The target was protein-export protein SecB.

Target sequence: MSENETPVENAEQEANQQPQAGFAMEKVYVKDASFESPNSPIVFTKAWQPKVKMDLNTKHTVIESEVHEVAVTITLTVSVEDMTAYIVEVQQAGIFRIVGLEGVQYHHAVGAVCPNLLFPYLRESIDNIVVKGGFQPVMLAPINFDAMFAQAMAKKQQQEQEAASAEAAESTVQ

Starting antibody Fv, with each chain numbered sequentially: VH: EVQLVESGGGLVQPGGSLRLSCAASGFDVEVDFIHWVRQAPGKGLEWVAYIWPALLFLSYADSVKGRFTISADTSKNTAYLQMNSLRAEDTAVYYCAREDDIDYTGLAYWGQGTLVTVSS VL: DIQMTQSPSSLSASVGDRVTITCRASQSVDNYFAWYQQKPGKAPKLLIYSADKLQSGVPSRFSGSRSGTDFTLTISSLQPEDFATYYCQQGYYTPWTFGQGTKVEIK

This is the structural model for those sequences.
């Protein structure tokens, strides 16, 4: 009875009982938030056909052993009829405990998993602030950081493959 | 052939600004980590920042947070370091370097550096 | 910040000597560790990546090893061109940190 399940249960138990499963989100907070509406009240007289410019970046700081801050910043600049309606910026951060991940898995956790977990909070904060500014919520489309990570890895592999093929072709031309 | 060429260094007064450029060839900056590392005269190496353009990912040393901004223009295959509110202790040779393999740590490719001197 | 403590800060040795430089990280950095050589007026050159992997084009007399938080660079038979300053570096914690350097002088 115990022999047939012991190796599998031990392996699953070891994987499931690693310190804090290797990943936990321990805190979520807004690190910075700002809003400007430089052309109020005149902007409210314009036809609302907004042009939205979005800038995004992610910052990562290792605070101490296994403790990481990841912060996603979005800046939206919204214009109507070539007049700035508002500029909103929110930096959404979280503290994550990351244990026992290395290489690709570590970079995936920090570069995709953490931003994916933070983005819903960031989106809500932006829309909340924009509504308080007297404007309709933006309702940002979902950003799939996992897909961005997968695309980056695929581009890198293709670049390496093309370099290897070019090197081989040069060798045969001699 | 992988090559990194820094430019934009020079003499600047405290409180001034400079923008450094790291022009890359032989690889696509979008998919790699590009680092800035500096070395003050007669001193050791100090890491400054990195960017991973594909994921819009970046990080800074505490000594430059809020003053320096790292960026990249993938259409020009160039990384930048915008340095504001410069101080005398920012005087250094600034190198850009490429981390080309996500599976291991090492800056295998370096530029020759550009000197930034901050003095009154 | 992670402190990277190199030892010694300088050494003098003869051609053919075995040279050992050590670096201790204040916390575990796993394999996110590298060794560099730098000659005056030049950019650093990567010697060892991922703690113990020899970079392409680097002579086989260079080797790296890890024991916990202690890292070692070994030059098995010192050559005249090995006169340089050597730096260790961790790349797991931000900020990335370097050791203070070890200057190797040939007698």
């Amino acid at each position: 009875m115990s022999e047939n399940e012991t190796p599998v249960e031990n392996a699953e138990q070891e994987a499931n009982q690693q310190p804090q499963a290797g990943f936990a989100m321990e805190k979520v907070y807004v690190k910075d938030a700002s809003f400007e509406s430089p052309n109020s009240p005149i902007v409210f007289t314009k036809a609302w056909q907004p042009k939205v410019k979005m800038d995004l970046n992610t910052k990562h700081t290792v605070i101490e052993s296994e403790v990481h801050e990841v912060a996603v910043t979005i800046t939206l600049t919204v214009s109507v009829e070539d007049m700035t309606a508002y500029i909103v910026e929110v930096q959404q951060a979280g503290i994550f405990r990351i244990v026992g991940l290395e290489g690709v898995q570590y970079h995936h956790a920090v570069g995709a998993v953490c931003p994916n977990l933070l983005f819903p909070y960031l989106r809500e904060s932006i829309d909340n602030i924009v509504v308080k500014g007297g404007f309709q919520p933006v309702m940002l489309a979902p950003i799939n950081f996992d897909a961005m990570f997968a695309q980056a890895m695929a581009k890198k592999q293709q670049q390496e493959q093309e370099a290897a093929s070019a090197e081989a072709a040069e060798s045969t031309v001699q | 052939e992988v090559q990194l060429v820094e430019s934009g260094g020079g003499l600047v007064q405290p409180g001034g600004s400079l923008r450094l450029s790291c022009a890359a060839s032989g690889f696509d900056v979008e998919v790699d980590f590009i680092h800035w590392v500096r070395q003050a005269p007669g001193k050791g190496l100090e890491w400054v920042a990195y960017i991973w353009p594909a994921l819009l990912f970046l990080s800074y040393a505490d000594s430059v947070k809020g003053r320096f901004t790292i960026s990249a223009d993938t259409s020009k295959n160039t990384a930048y370091l915008q340095m504001n509110s410069l101080r005398a202790e920012d005087t250094a040779v600034y190198y850009c370097a490429r981390e080309d393999d996500i599976d291991y740590t090492g800056l295998a490719y370096w530029g020759q550096g550009t000197l930034v001197t901050v003095s009154s | 910040d992670i402190q990277m403590t190199q030892s010694p800060s300088s050494l003098s040795a003869s051609v053919g000597d075995r040279v050992t430089i050590t670096c201790r990280a204040s916390q575990s950095v796993d394999n996110y560790f590298a060794w560099y050589q730098q000659k005056p007026g030049k950019a650093p050159k990567l010697l060892i990546y991922s703690a113990d992997k020899l970079q392409s084009g680097v002579p086989s007399r260079f080797s790296g090893s890890r024991s916990g938080t202690d890292f070692t660079l070994t030059i098995s038979s010192l050559q005249p061109e090995d006169f340089a300053t050597y730096y260790c570096q961790q790349g797991y914690y931000t900020p990335w940190t370097f050791g203070q350097g070890t200057k190797v002088e040939i007698k």

All structures and binding outcomes here were predicted, and none was measured.

## Variant 1

Against the starting design, heavy W52L, A54Q and I102T together sharply lowered predicted affinity. No reliable pose emerged. Heavy Trp52 and Ile102 had both rested on target Phe149 and Met153, with Ile102 also reaching His107, while Ala54 only grazed Met148 and Ala152. Smaller or more polar side chains probably covered this hydrophobic patch poorly, though no single change could be blamed.

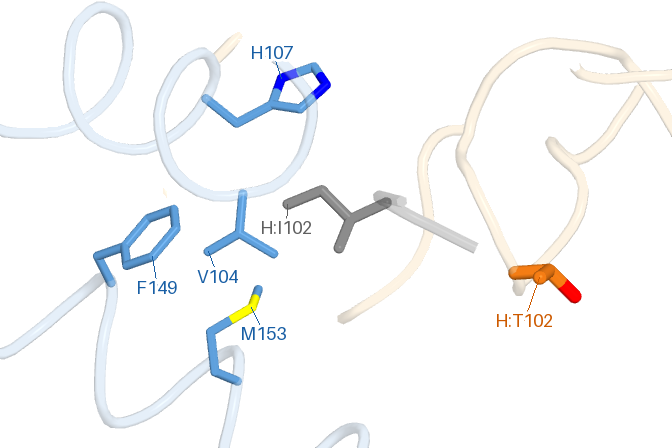
Heavy I102T overlaid on the earlier pose, with the old side chain gray, the new one orange, and target Val104, His107, Phe149 and Met153 blue. The close-ups each come from a single predicted structure, whose polar contacts are dashed; some don't hold up in repeat predictions, and the text doesn't count them.

## Variant 2

Heavy L56P gave a large predicted loss in affinity. Heavy Leu56, in CDR-H2, had packed against the target's own Leu56 and formed a backbone hydrogen bond with target Thr58. Proline lacks an amide hydrogen and restricts the backbone, so it probably disrupted this strand pairing. The model could not place the binder with confidence.

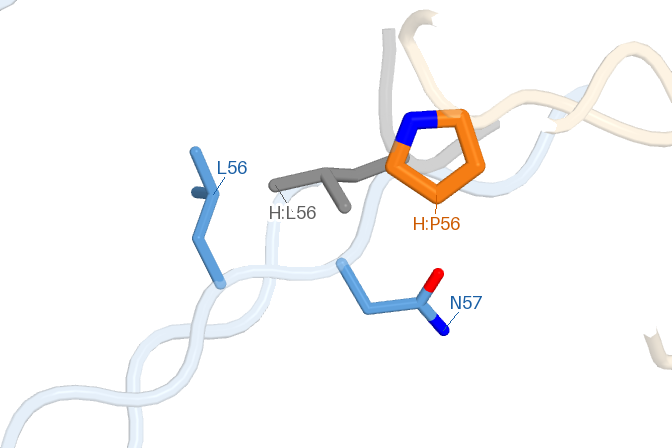
Heavy L56P beside target Leu56 and Asn57.

## Variant 3

The binder bearing heavy D28H, heavy L55N and light Y92T was predicted to engage SecB far less tightly than the start. Heavy Asp28 had made a backbone hydrogen bond to target Gln159, heavy Leu55 had lain against Met148 and Phe149, and light Tyr92 against Tyr106. Lost nonpolar packing was a plausible cause, but the pose was uncertain and the effects inseparable.

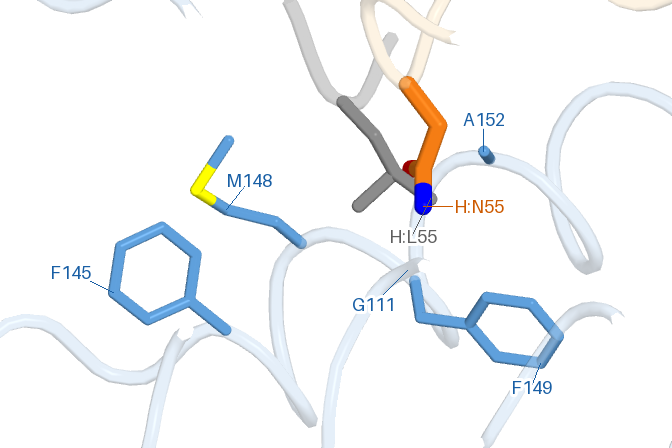
Heavy L55N among target Gly111, Phe145, Met148, Phe149 and Ala152.

## Variant 4

Heavy Y50N lowered predicted affinity from the starting level. Heavy Tyr50 had only brushed target His60, and asparagine made no lasting target contact. Heavy Phe33 also lost its packing against target His107, suggesting that the tyrosine ring helped position its neighbors.

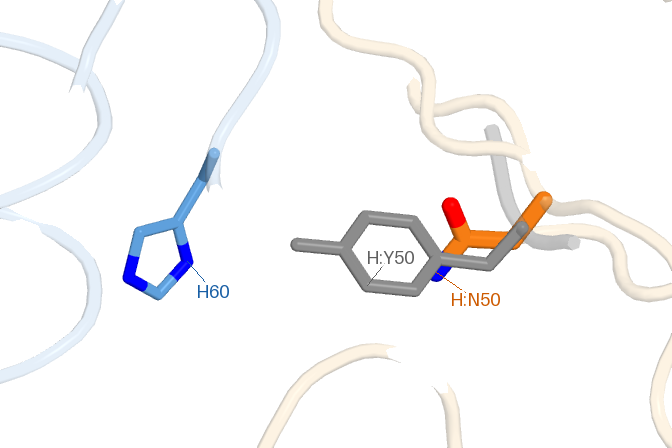
Heavy Y50N near target His60.

## Variant 5

Light Y92F showed a loss in computed affinity. Light Tyr92, in CDR-L3, had packed against target Tyr106, which phenylalanine scarcely reached. The hydroxyl may have helped seat the ring, although no hydrogen bond to the target explained the difference.

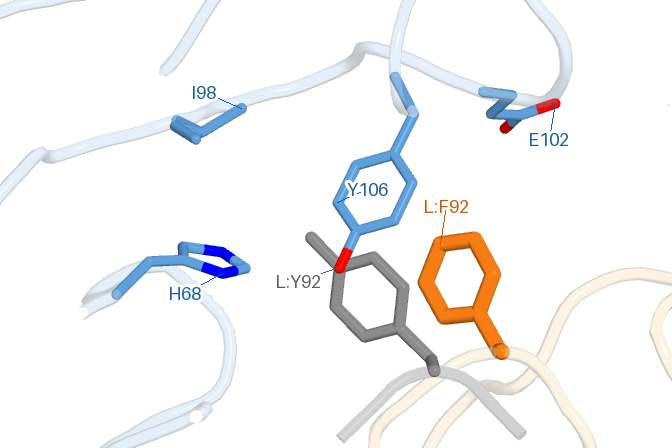
Light Y92F with target His68, Ile98, Glu102 and Tyr106.

## Variant 6

With heavy D32Y, L58H and S59A, the binder was expected to hold SecB far less tightly than the start. Its placement was unresolved. Heavy Asp32 had formed a salt bridge with target Lys156, Leu58 had paired with the backbone of Thr58 and His60, and Ser59 had hydrogen-bonded to the His60 backbone. Tyrosine removed the charge and alanine the hydroxyl, and any of the changes could have contributed.

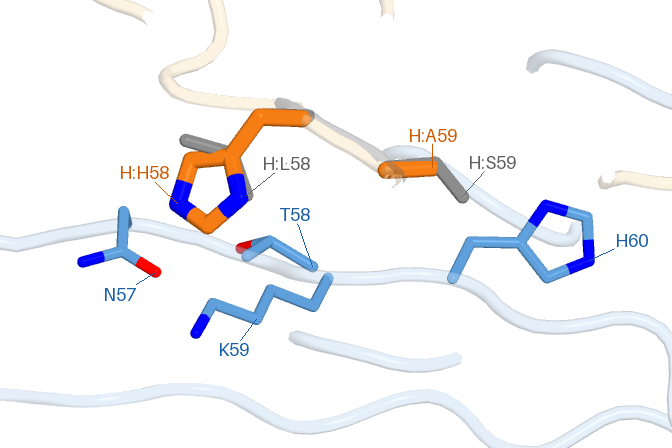
Heavy L58H and S59A overlaid on the earlier pose, beside target Asn57, Thr58, Lys59 and His60.

## Variant 7

Heavy F33L, Y50L and S59I greatly reduced predicted affinity relative to the start. No trustworthy complex formed. The changes removed the Phe33 ring from target His107, the Tyr50 ring from near His60, and the Ser59 hydroxyl from the His60 backbone. Aliphatic side chains may have suited these histidine sites poorly, but their separate effects were unknown.

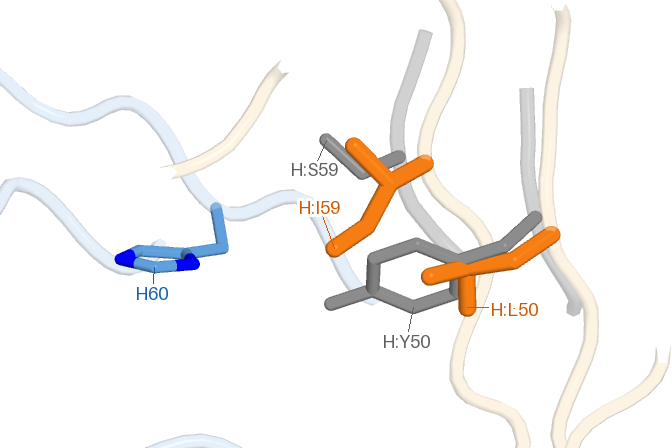
Heavy S59I and Y50L around target His60.

## Variant 8

Heavy V31D produced a large drop in modelled affinity. Heavy Val31, in CDR-H1, had nestled against target Lys155 and Lys156. An acid might seem a natural partner, yet the variant had no dependable pose. Valine probably suited the lysines' hydrocarbon stems, while heavy Glu30 and Asp32 already paired with their charges.

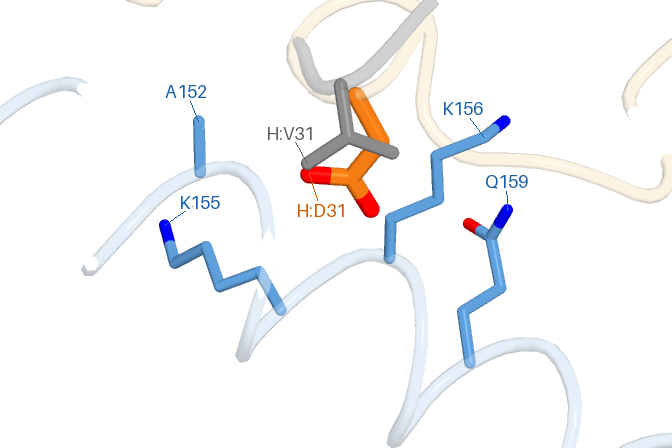
Heavy V31D overlaid on the earlier pose, with target Ala152, Lys155, Lys156 and Gln159.

## Variant 9

The binder carrying heavy Y50F, I102F and D103P was predicted to bind much more weakly than the start. In CDR-H3, Ile102 had fitted against target His107, Phe149 and Met153, and Asp103 had skimmed Gly103 and Val104. Tyr50 lost the hydroxyl from a ring near target His60. Crowding by Phe102 or a loop bent by proline was possible, but the pose was too uncertain to tell.

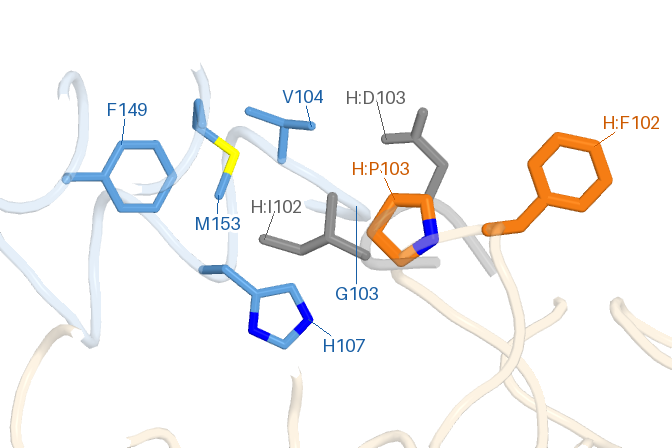
Heavy I102F and D103P overlaid on the earlier pose, with target Gly103, Val104, His107, Phe149 and Met153.

## Variant 10

Compared with the start, heavy L58T raised predicted affinity and was carried forward. Leucine's packing against target Asn57 and Lys59 disappeared, but the backbone pairing with Thr58 and His60 remained. Threonine added a hydrogen bond to the target Thr58 backbone, and heavy Lys65 gained one to target Thr61. A strand-favoring residue with a hydroxyl apparently suited this polar edge.

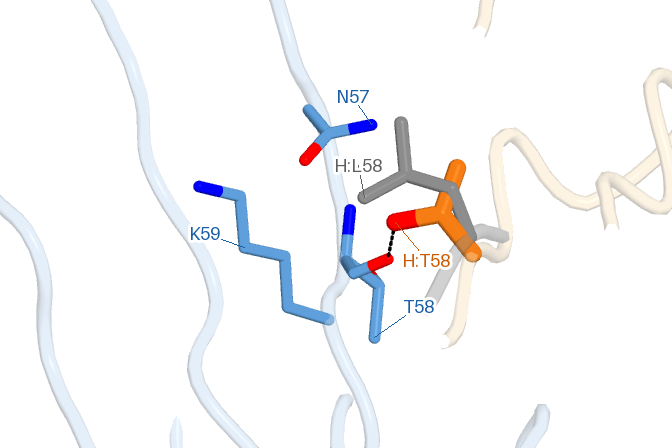
Heavy L58T beside target Asn57, Thr58 and Lys59.

## Variant 11

Heavy D28S, heavy L55Y and light Y32M brought a large predicted loss against the best design so far, which carried L58T. The binder found no convincing position. Heavy Asp28 had bonded through its backbone to target Gln159, and light Tyr32 had packed against Glu102 and hydrogen-bonded to the Gly103 backbone. Methionine lacked that hydroxyl, and tyrosine may have overfilled the Leu55 site by target Met148 and Phe149. Neither explanation was isolated.

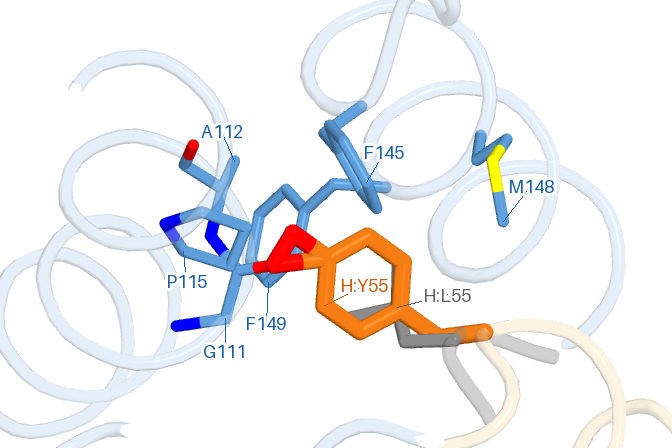
Heavy L55Y among target Gly111, Ala112, Pro115, Phe145, Met148 and Phe149.

## Variant 12

The binder with heavy F57L was predicted to engage SecB more tightly than the best design so far, and replaced it. Phenylalanine had touched target Thr58, His60, Val110 and Gly111, whereas leucine kept only Thr58 and Val110. Heavy Trp52 gained packing against target His107, so the smaller hydrophobe may have let the loop settle better.

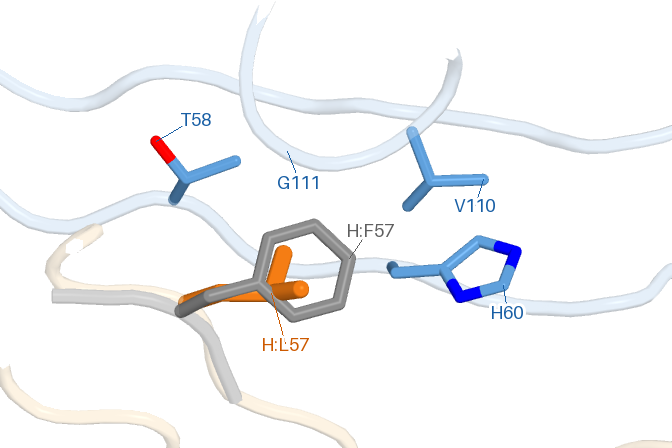
Heavy F57L with target Thr58, His60, Val110 and Gly111.

## Variant 13

Heavy L57G cut predicted affinity sharply from the best design so far. Glycine lost target Val110 and made only glancing contact with Thr58. The position evidently tolerated trimming to leucine but still needed hydrophobic bulk, and glycine may also have loosened the paired backbone.

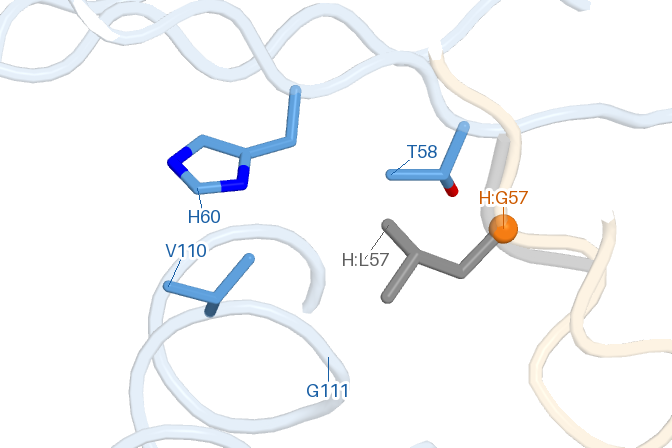
Heavy L57G with target Thr58, His60, Val110 and Gly111.

## Variant 14

Heavy L55N, this time alone, gave a large computed loss against the best design so far. Leucine had sat against target Gly111, Met148 and Phe149, and asparagine left no credible pose. Burying a polar amide there was probably costly. This change might by itself have accounted for variant 3.

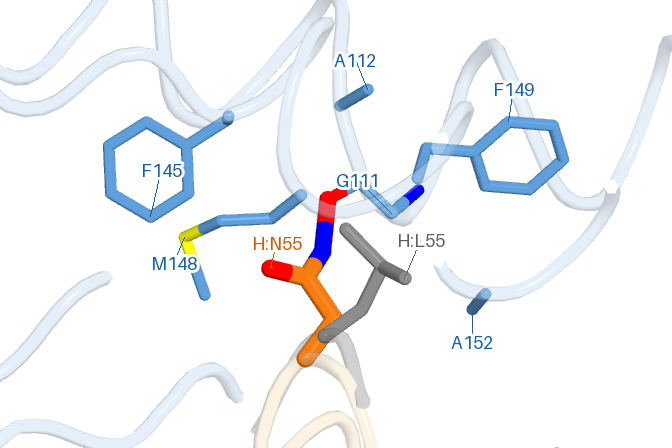
Heavy L55N among target Gly111, Ala112, Phe145, Met148, Phe149 and Ala152.

## Variant 15

The binder bearing heavy V29L, F33Y and L56F was predicted to bind more tightly than the best design so far, and all were kept. Tyr33 retained the packing against target His107 and added a hydrogen bond to it. Phe56 preserved the contacts with target Leu56 and Thr58 while reaching Met148. Position 29 had no stable target contact before or after. Heavy Asp32 lost a hydrogen bond to target Gln159, and Trp52 lost its His107 contact. The new interactions plausibly outweighed these losses, but no change could be credited alone.

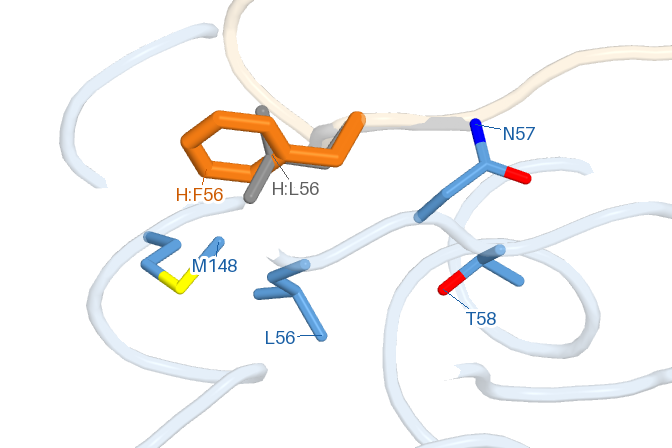
Heavy L56F with target Leu56, Asn57, Thr58 and Met148.

## Final design and target preferences

The best design overall carried heavy V29L, F33Y, L56F, F57L and L58T. Its interface was confidently modelled, and its predicted affinity was far above the start.

Final sequence: VH: EVQLVESGGGLVQPGGSLRLSCAASGFDLEVDYIHWVRQAPGKGLEWVAYIWPALFLTSYADSVKGRFTISADTSKNTAYLQMNSLRAEDTAVYYCAREDDIDYTGLAYWGQGTLVTVSS VL: DIQMTQSPSSLSASVGDRVTITCRASQSVDNYFAWYQQKPGKAPKLLIYSADKLQSGVPSRFSGSRSGTDFTLTISSLQPEDFATYYCQQGYYTPWTFGQGTKVEIK

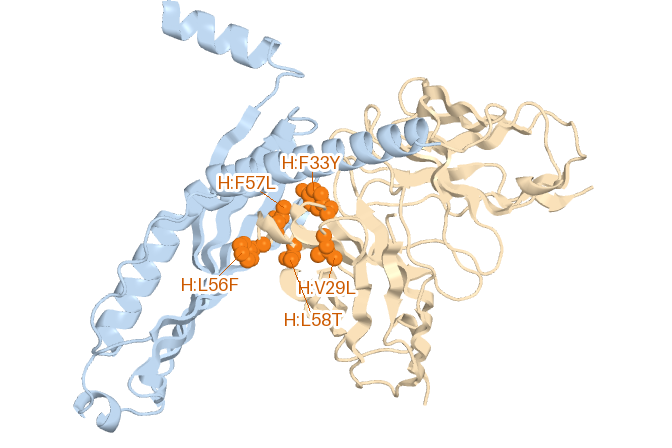
The final complex, with SecB pale blue, the binder pale orange and side chains differing from the start as orange spheres.

The predictions favored a CDR-H2 backbone paired with target Thr58 and His60, with threonine at heavy 58 and medium hydrophobes at heavy 55 and 57. Heavy Phe56, Trp52 and Ile102 covered the nonpolar surface around target Leu56, Met148, Phe149 and Met153, while heavy Tyr33, Tyr50 and Ser59 offered hydrogen bonds at His107 and His60. These roles rested mostly on contacts and combined changes.

At target Lys155 and Lys156, the models favored nonpolar heavy Val31 flanked by acids. Light Tyr32 and Tyr93 met the target around Glu102 and Tyr106, and tyrosine was preferred to phenylalanine at light 92, although that residue made no clear contact in the final model. The predictions argued against aspartate at heavy 31, asparagine at heavy 50 or 55, proline at heavy 56 and glycine at heavy 57.